Engineer: The target is a bacterial Fido domain-containing protein: MSATIYPTVEEVLVLHSLLLARYGGEPGVRDLGMLDAALHRPRSGYYASLSEQAAALLQSLANNHAFVDGNKRVAFATMAIFLRLNGFSLRATADDAEAFLIDEVIQARAPLARIATWIEEHIEDRDTALPP

The starting binder is a nanobody, numbered sequentially along its chain rather than by an antibody scheme: QVQLQQSGGGLVQAGGSLRLSCAASGRTFPIYAVGWFRQAPGKEREFVGGIRWRNGATTYADSVRGRFTISRDDAKATVYLQMNSLKPEDTAVYYCATDLLGLDITSESAYLIWGQGTQVTVSS

Predicted starting complex, target first:
């Protein structure tokens, strides 16, 4: 059984820069400590499944305001990359993913269990998601 | 950071062929897929085809299926778009892009890093 692979602070900072270049927004890290805490939350041992760890990552990055701009996009992108690093692909349209993030994760402050369930419903094992 | 360099465009007669290249450098994340998009004057940018990096699986828009082929060279970190049996309606600026998120390889919103674009012109 392989150890879980986590994105680093440095990798997420690069991702943030790419997202700003693509979608616009003000650069800058508002709180590096909050970014670090969000990226380490999944490792706390409190989250048993990969989907729960992904949910913790998404929830923390989306709501912690570690960046001046782009927190929503970084949160989703980081969670999606986390899943891929660990052998899963997210299967959802960009529109469905954005609606879930805005309406439920951010506006409705969905609990972690709801976010984990949504992720579980929208992931695929790479062996089944990428047929030859 | 990842950069994409495109080459291979130009002017060609209808029925002809062109091969576009998209070379990646400076990677820090696993690439999920490389997609090709095109934009004709006055039209929305549209998906042409994509290749999933891990297993080489390809997907094509219906308008190019059977005429366009995507391949890759892992050693050169380069993706190719082979365009055969070209038609005047294939005239467009062609873009390659990398998908890091794995959401929907046919949607341009899934792509973060884009090449500079290359003009393809197909004359009657």
């Amino acid at each position: 059984m392989s150890a879980t692979i986590y994105p680093t602070v440095e990798e997420v900072l690069v991702l943030h820069s790419l997202l700003l270049a693509r979608y616009g927004g003000e650069p800058g890290v508002r709180d590096l400590g909050m970014l670090d805490a969000a990226l380490h939350r999944p490792r706390s041992g409190y989250y048993a499944s990969l989907s729960e760890q992904a949910a913790a990552l998404l929830q923390s990055l989306a709501n912690n305001h570690a960046f001046v701009d782009g927190n929503k996009r970084v949160a989703f992108a980081t969670m999606a990359i986390f899943l891929r690093l660990n052998g899963f692909s997210l299967r959802a349209t960009a529109d469905d993913a954005e609606a879930f993030l805005i309406d439920e994760v951010i506006q409705a402050r969905a609990p972690l269990a709801r976010i984990a369930t949504w992720i579980e419903e929208h992931i695929e094992d790479r062996d089944t998601a990428l047929p030859p | 950071q990842v950069q994409l360099q495109q080459s291979g465009g130009g002017l060609v007669q209808a029925g002809g062929s062109l091969r576009l290249s998209c070379a990646a450098s400076g990677r820090t994340f696993p690439i999920y897929a490389v997609g090709w998009f095109r934009q004709a004057p006055g039209k929305e940018r549209e998906f042409v085809g994509g290749i999933r990096w891990r297993n080489g699986a390809t997907t094509y828009a219906d308008s190019v299926r059977g005429r366009f082929t995507i391949s890759r060279d892992d050693a050169k970190a380069t993706v190719y778009l082979q365009m055969n049996s070209l038609k005047p309606e294939d005239t467009a600026v062609y873009y390659c892009a990398t998908d890091l998120l794995g959401l929907d390889i046919t949607s341009e919103s899934a792509y973060l890093i884009w090449g500079q674009g290359t003009q393809v012109t197909v004359s009657s």

Where do they meet?

Analyst: The target offers a largely helical surface, with hydrophobic Leu15, Leu18, Leu19, Phe76, Ala80 and Ile81 alongside Arg22, Tyr23 and Arg84. A strand at Ser89 and Leu90 and a loop at Arg126 extend the site. The binder's CDR1 and CDR3 loops make most of the contacts. Every structure and effect here is a computer prediction, with no lab measurement behind it.

Engineer: The first step is A110V, in CDR3, where Ala110 has no steady contact with the target. What happens?

Analyst: Predicted affinity rises, and A110V enters the parent sequence, the best design so far. Val110 grazes the target's Ala94. The larger side chain may fill a little space, though so light a touch is a thin explanation.

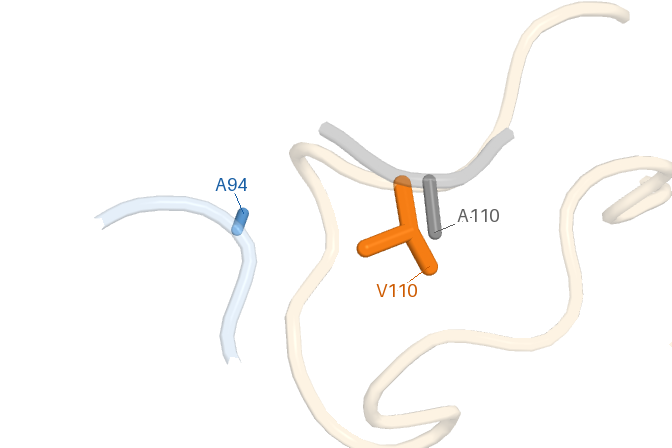
A110V is shown near Ala94, with the old side chain gray, the new one orange and target residues blue. In every panel, a dashed line is a polar contact in that particular model; the text counts only contacts that most of the models share.

Engineer: The binder's Leu112 rests against the target's Leu19 and Tyr23. What about L112F?

Analyst: That brings a large predicted loss, so leucine stays. The binder can no longer be placed reliably. Phenylalanine is also hydrophobic, but its rigid ring may be too bulky here.

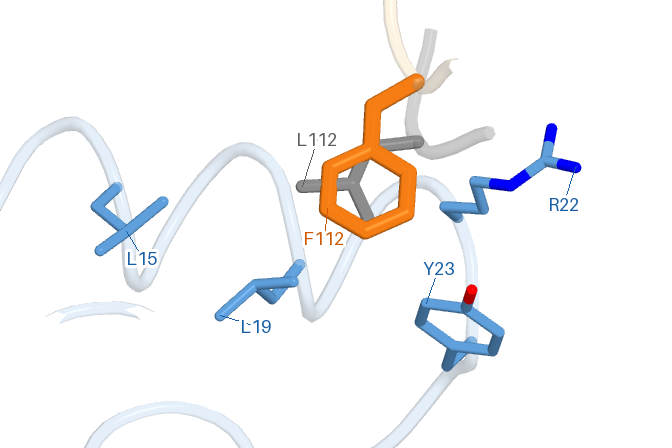
L112F is shown with the target's Leu15, Leu19, Arg22 and Tyr23.

Engineer: And L112E, at the same contact with Leu19 and Tyr23?

Analyst: Predicted affinity falls steeply, again without a dependable binding arrangement. Burying a charge against hydrophobic residues is usually costly. Together, the two results suggest that this spot needs both leucine's shape and its nonpolar character.

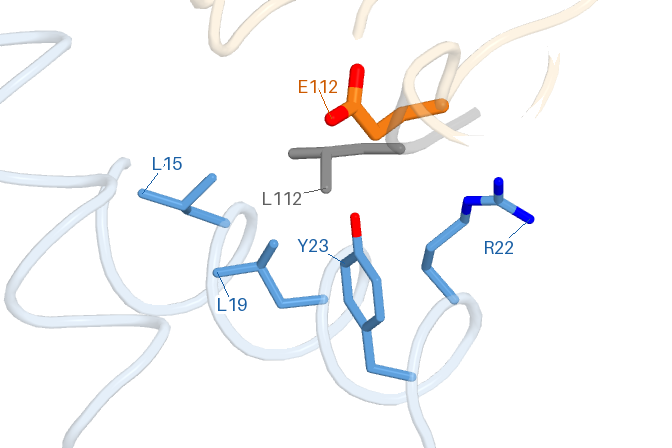
L112E is shown with the target's Leu15, Leu19, Arg22 and Tyr23.

Engineer: Next come W53Q and Y111S. Trp53, in CDR2, has no steady target contact, while the backbone of Tyr111, in CDR3, hydrogen-bonds to the target's Arg22.

Analyst: The pair is set aside after a large predicted loss, with the binder's position left uncertain. Both substitutions remove aromatic rings that might support the loops, but their effects cannot be separated.

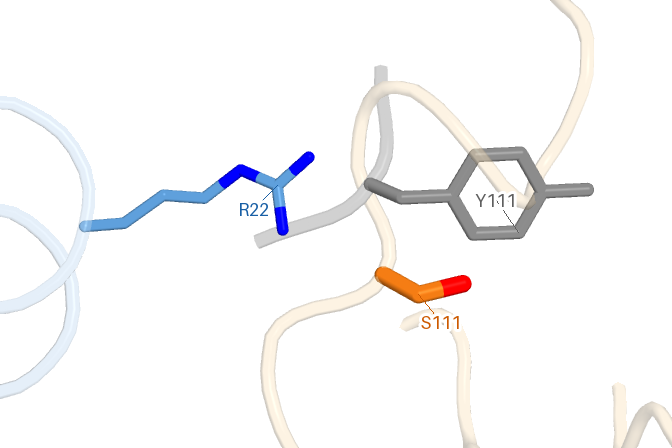
Y111S is shown beside the target's Arg22.

Engineer: What of F29Y with V110T? Phe29, in CDR1, lies against the target's Glu11, Leu15 and Ile81, and Val110 brushes its Ala94.

Analyst: Predicted affinity falls sharply, and the parent sequence stands. No trustworthy complex emerges. Each substitution puts a hydroxyl on a nonpolar side chain, and either could be costly if buried without a partner.

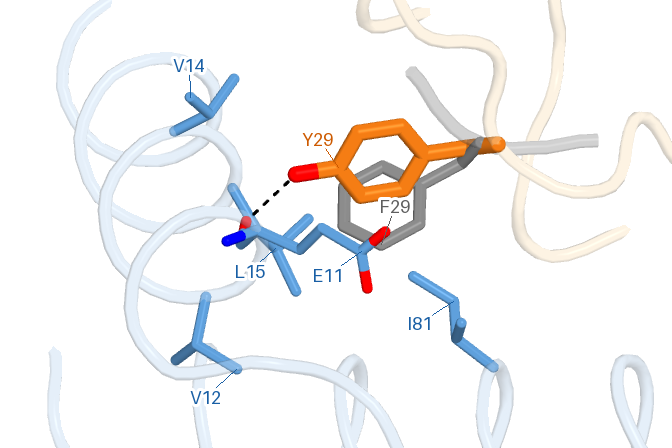
F29Y is shown among target residues including Glu11, Leu15 and Ile81.

Engineer: Now D99N and S109E, both in CDR3. Asp99 has no steady target contact, and Ser109 hydrogen-bonds through its backbone to the target's Tyr23.

Analyst: This gives a large predicted gain, and both join Val110 in the parent sequence. Asn99 still makes no steady contact. Glu109 keeps the Tyr23 bond but sits near the target's Asp95 and Glu98, which should repel it. Elsewhere, the binder's Tyr32 gains contact with the target's Ser89 and its Leu101 with Ala80, while its Arg45 approaches the like-charged Arg22. CDR3 may settle better, but the contacts do not clearly explain the gain, and neither substitution can take the credit alone.

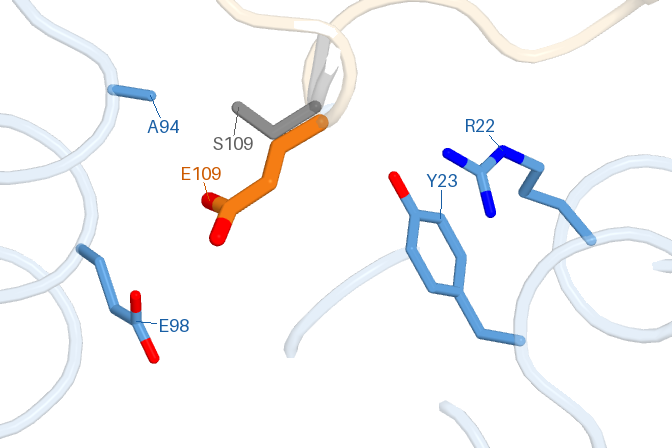
S109E is shown with the target's Arg22, Tyr23, Ala94 and Glu98.

Engineer: In CDR1, Ile31's backbone hydrogen-bonds to the target's Arg84, and Tyr32 leans on Arg84 and Ser89. How do I31G and Y32R fare?

Analyst: Predicted affinity falls a long way, so neither is kept. The binder has no convincing placement. Glycine could loosen the loop, and the new arginine could be repelled by the target's Arg84.

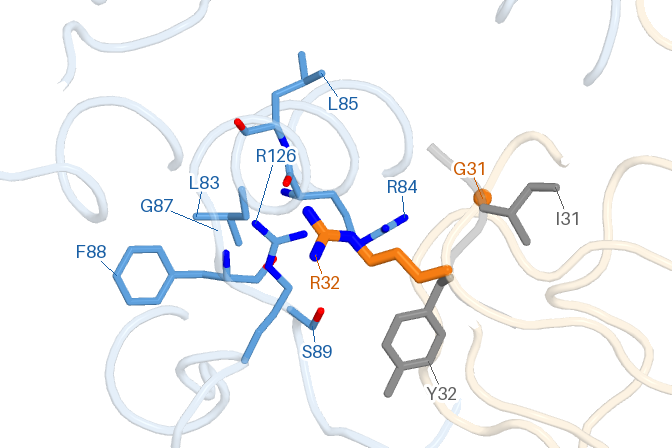
Y32R and I31G are overlaid on the parent's pose, near target residues including Arg84, Ser89 and Arg126.

Engineer: Suppose I31G, at that Arg84 bond, comes with R52Q instead. Arg52, in CDR2, has no steady target contact.

Analyst: The result is a large predicted loss and an unresolved binding position. Glycine at 31 is common to both losses, which fits a loop made too flexible, but it never appears alone.

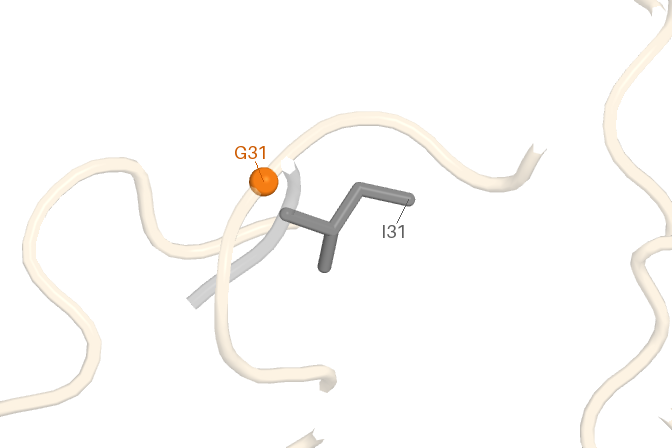
I31G is overlaid on the parent's pose, with no target residue close enough to draw.

Engineer: What does R52S do by itself, given that Arg52 holds no steady contact?

Analyst: Predicted affinity falls heavily, and arginine stays. Ser52 makes no steady contact either, but the binder shifts. Its Leu101 leaves the target's Ile81, and its Leu103 loses a backbone-to-backbone hydrogen bond with the target's Leu90. Arg52 may support the binding loops from within, which could also account for the loss with R52Q.

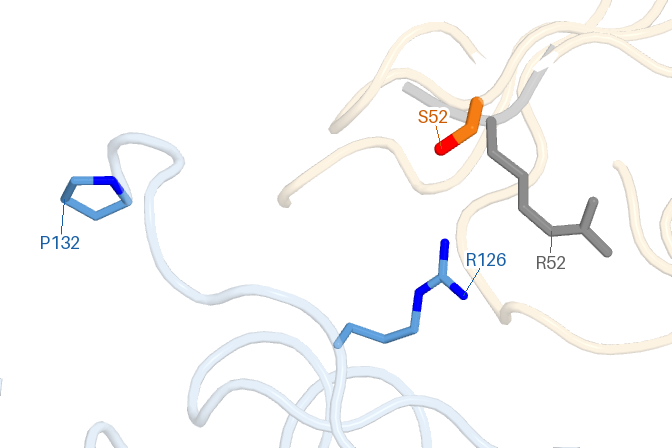
R52S is shown with the target's Arg126 and Pro132.

Engineer: Then Y111Q alone, where the tyrosine's backbone bonds to the target's Arg22?

Analyst: A large predicted loss rules it out, and the complex becomes uncertain. Glutamine has the same backbone atoms, so that bond does not explain the result. The tyrosine side chain probably helps hold CDR3 in shape, consistent with the loss involving Y111S.

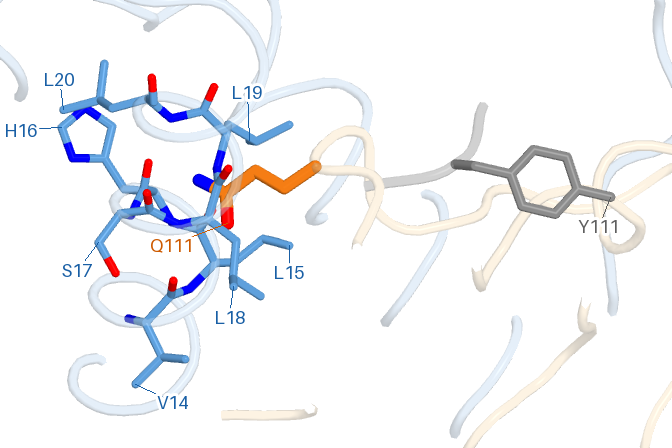
Y111Q is overlaid on the parent's pose, near target residues including Leu15, Leu18 and Leu19.

Engineer: Consider G102M with I113M, both in CDR3. Gly102 lightly touches the target's Leu90, and Ile113 sits against its Leu18.

Analyst: Predicted affinity falls far below that of the parent sequence, and no reliable arrangement remains. Methionine at 102 may crowd the target's strand or restrict a turn, while at 113 it replaces a branched side chain with a floppier one. Either could be responsible.

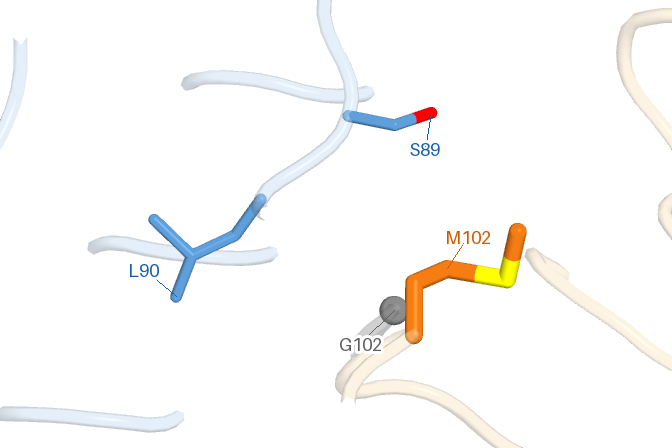
G102M is shown beside the target's Ser89 and Leu90.

Engineer: How about L103F and Y111F? Leu103 nestles against the target's Phe76, Leu90 and Ala92 and pairs its backbone with Leu90. Tyr111 has its bond to Arg22.

Analyst: They produce a large predicted loss and are dropped. Phe103 still meets Phe76, but moves toward the target's Thr93, Ala94 and Ala97 and loses the Leu90 bond. The binder's Asp104 also loses its backbone pairing with the target's Ala92, and Phe111 only skims Arg22. The ring at 103 may pry the loop off the strand, though the missing hydroxyl at 111 could matter too.

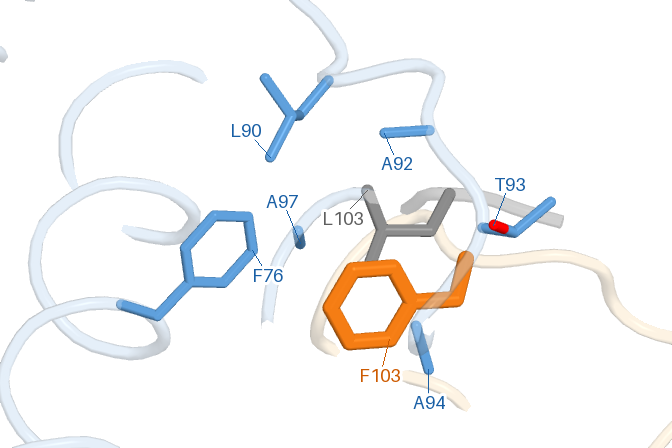
L103F is shown with the target's Phe76, Leu90, Ala92, Thr93, Ala94 and Ala97.

Engineer: Take Y32Q and R54A. Tyr32 contacts the target's Arg84 and Ser89. Arg54, in CDR2, forms a salt bridge with the target's Asp127 and lies against Arg126, bonding to its backbone despite their like charges.

Analyst: Predicted affinity falls, though more moderately, and the parent sequence holds. Gln32 retains contact with Arg84 and bonds to the backbone of the target's Ala80, while Ala54 merely touches Arg126. The binder shifts and gains some contacts, but its Pro30 and Leu100 lose their backbone bonds to Arg84. Losing those and the salt bridge probably outweighs the additions.

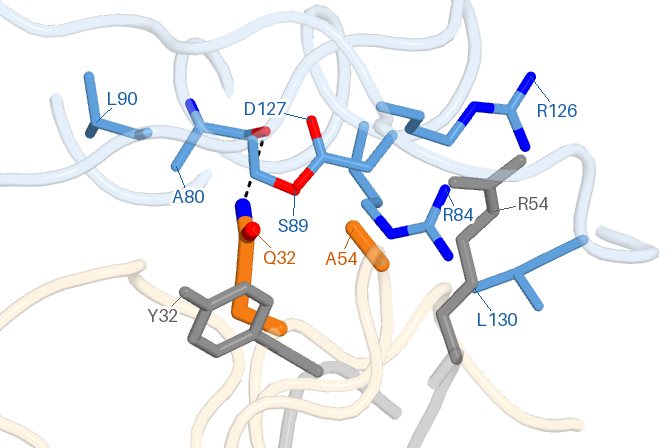
Y32Q and R54A are shown with target residues including Ala80, Arg84, Ser89, Arg126 and Asp127.

Engineer: And F29V with L101W? Phe29 covers the target's Glu11, Leu15 and Ile81, and Leu101, in CDR3, fits against its Ala77, Ala80 and Ile81.

Analyst: The predicted loss is large, with no credible placement, so both original residues stay. Valine may leave a gap, and tryptophan may overfill the space beside the alanines. The pairing hides which matters more.

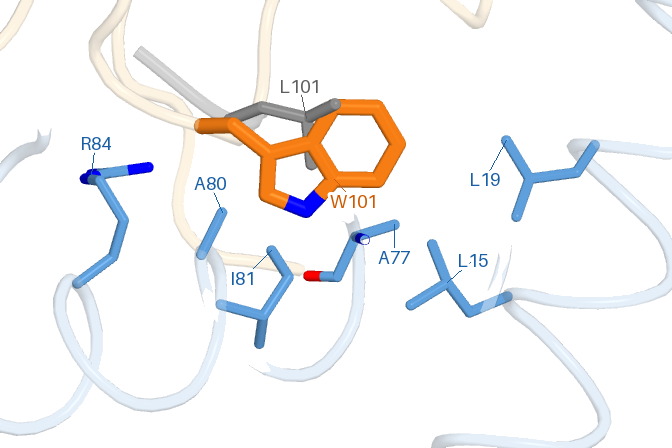
L101W is overlaid on the parent's pose, among target residues including Ala77, Ala80 and Ile81.

Engineer: What about F29Y with R54Y? Phe29 has those same contacts, and Arg54 its links to the target's Arg126 and Asp127.

Analyst: Predicted affinity falls markedly, and the pair is not kept. Tyr29 leaves Ile81 for the target's Val14 and Leu18, and bonds to the backbone of Glu11 and Leu15. Tyr54 touches Arg126 and bonds to the target's Glu124, but the salt bridge is gone, as is the binder's Ile31 bond to Arg84. The new hydrogen bonds apparently cannot make up for the displaced contacts.

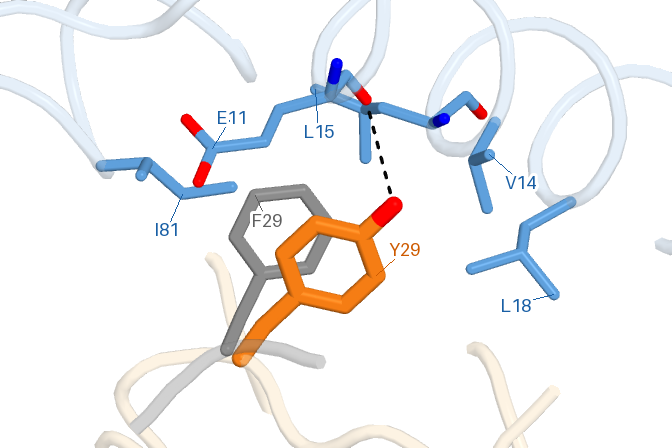
F29Y is shown with the target's Glu11, Val14, Leu15, Leu18 and Ile81.

Engineer: Which design comes out best overall?

Analyst: The one carrying D99N, S109E and A110V, a large predicted gain over the start, with a moderately confident interface: QVQLQQSGGGLVQAGGSLRLSCAASGRTFPIYAVGWFRQAPGKEREFVGGIRWRNGATTYADSVRGRFTISRDDAKATVYLQMNSLKPEDTAVYYCATNLLGLDITSEEVYLIWGQGTQVTVSS

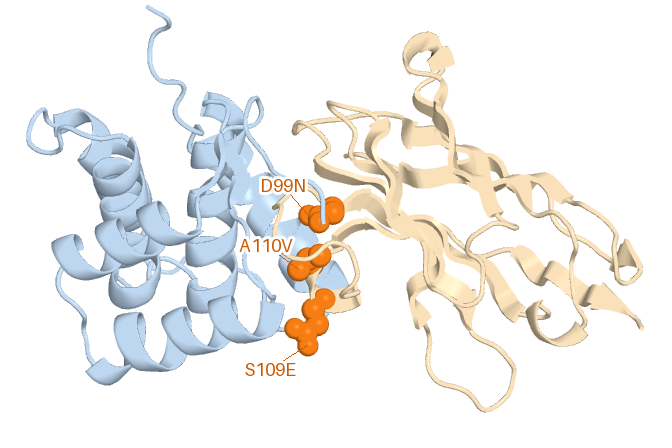
The final complex has the target in pale blue, the binder in pale orange and the changed side chains as orange spheres.

Engineer: So what does this target want from a binder?

Analyst: The predictions favor closely fitted hydrophobic side chains: the binder's Phe29 on the target's Leu15 and Ile81, Leu101 on Ala77 and Ala80, Leu103 on Phe76 and Leu90, Leu112 on Leu19, and Ile113 on Leu18. They favor loops whose backbones bond to the target's Arg84, Arg22, Tyr23, Leu90 and Ala92. On the binder, they also favor Tyr32 beside the target's Arg84, Arg54 reaching its Asp127, valine at 110, and Asn99 with Glu109 as a pair.

Avoid a ring or a negative charge at binder position 112, and keep Arg52 and Tyr111, whose side chains seem to matter indirectly. Extra bulk at 101 to 103, glycine at 31 and replacements for Phe29 also look unfavorable, although that evidence comes only from paired substitutions.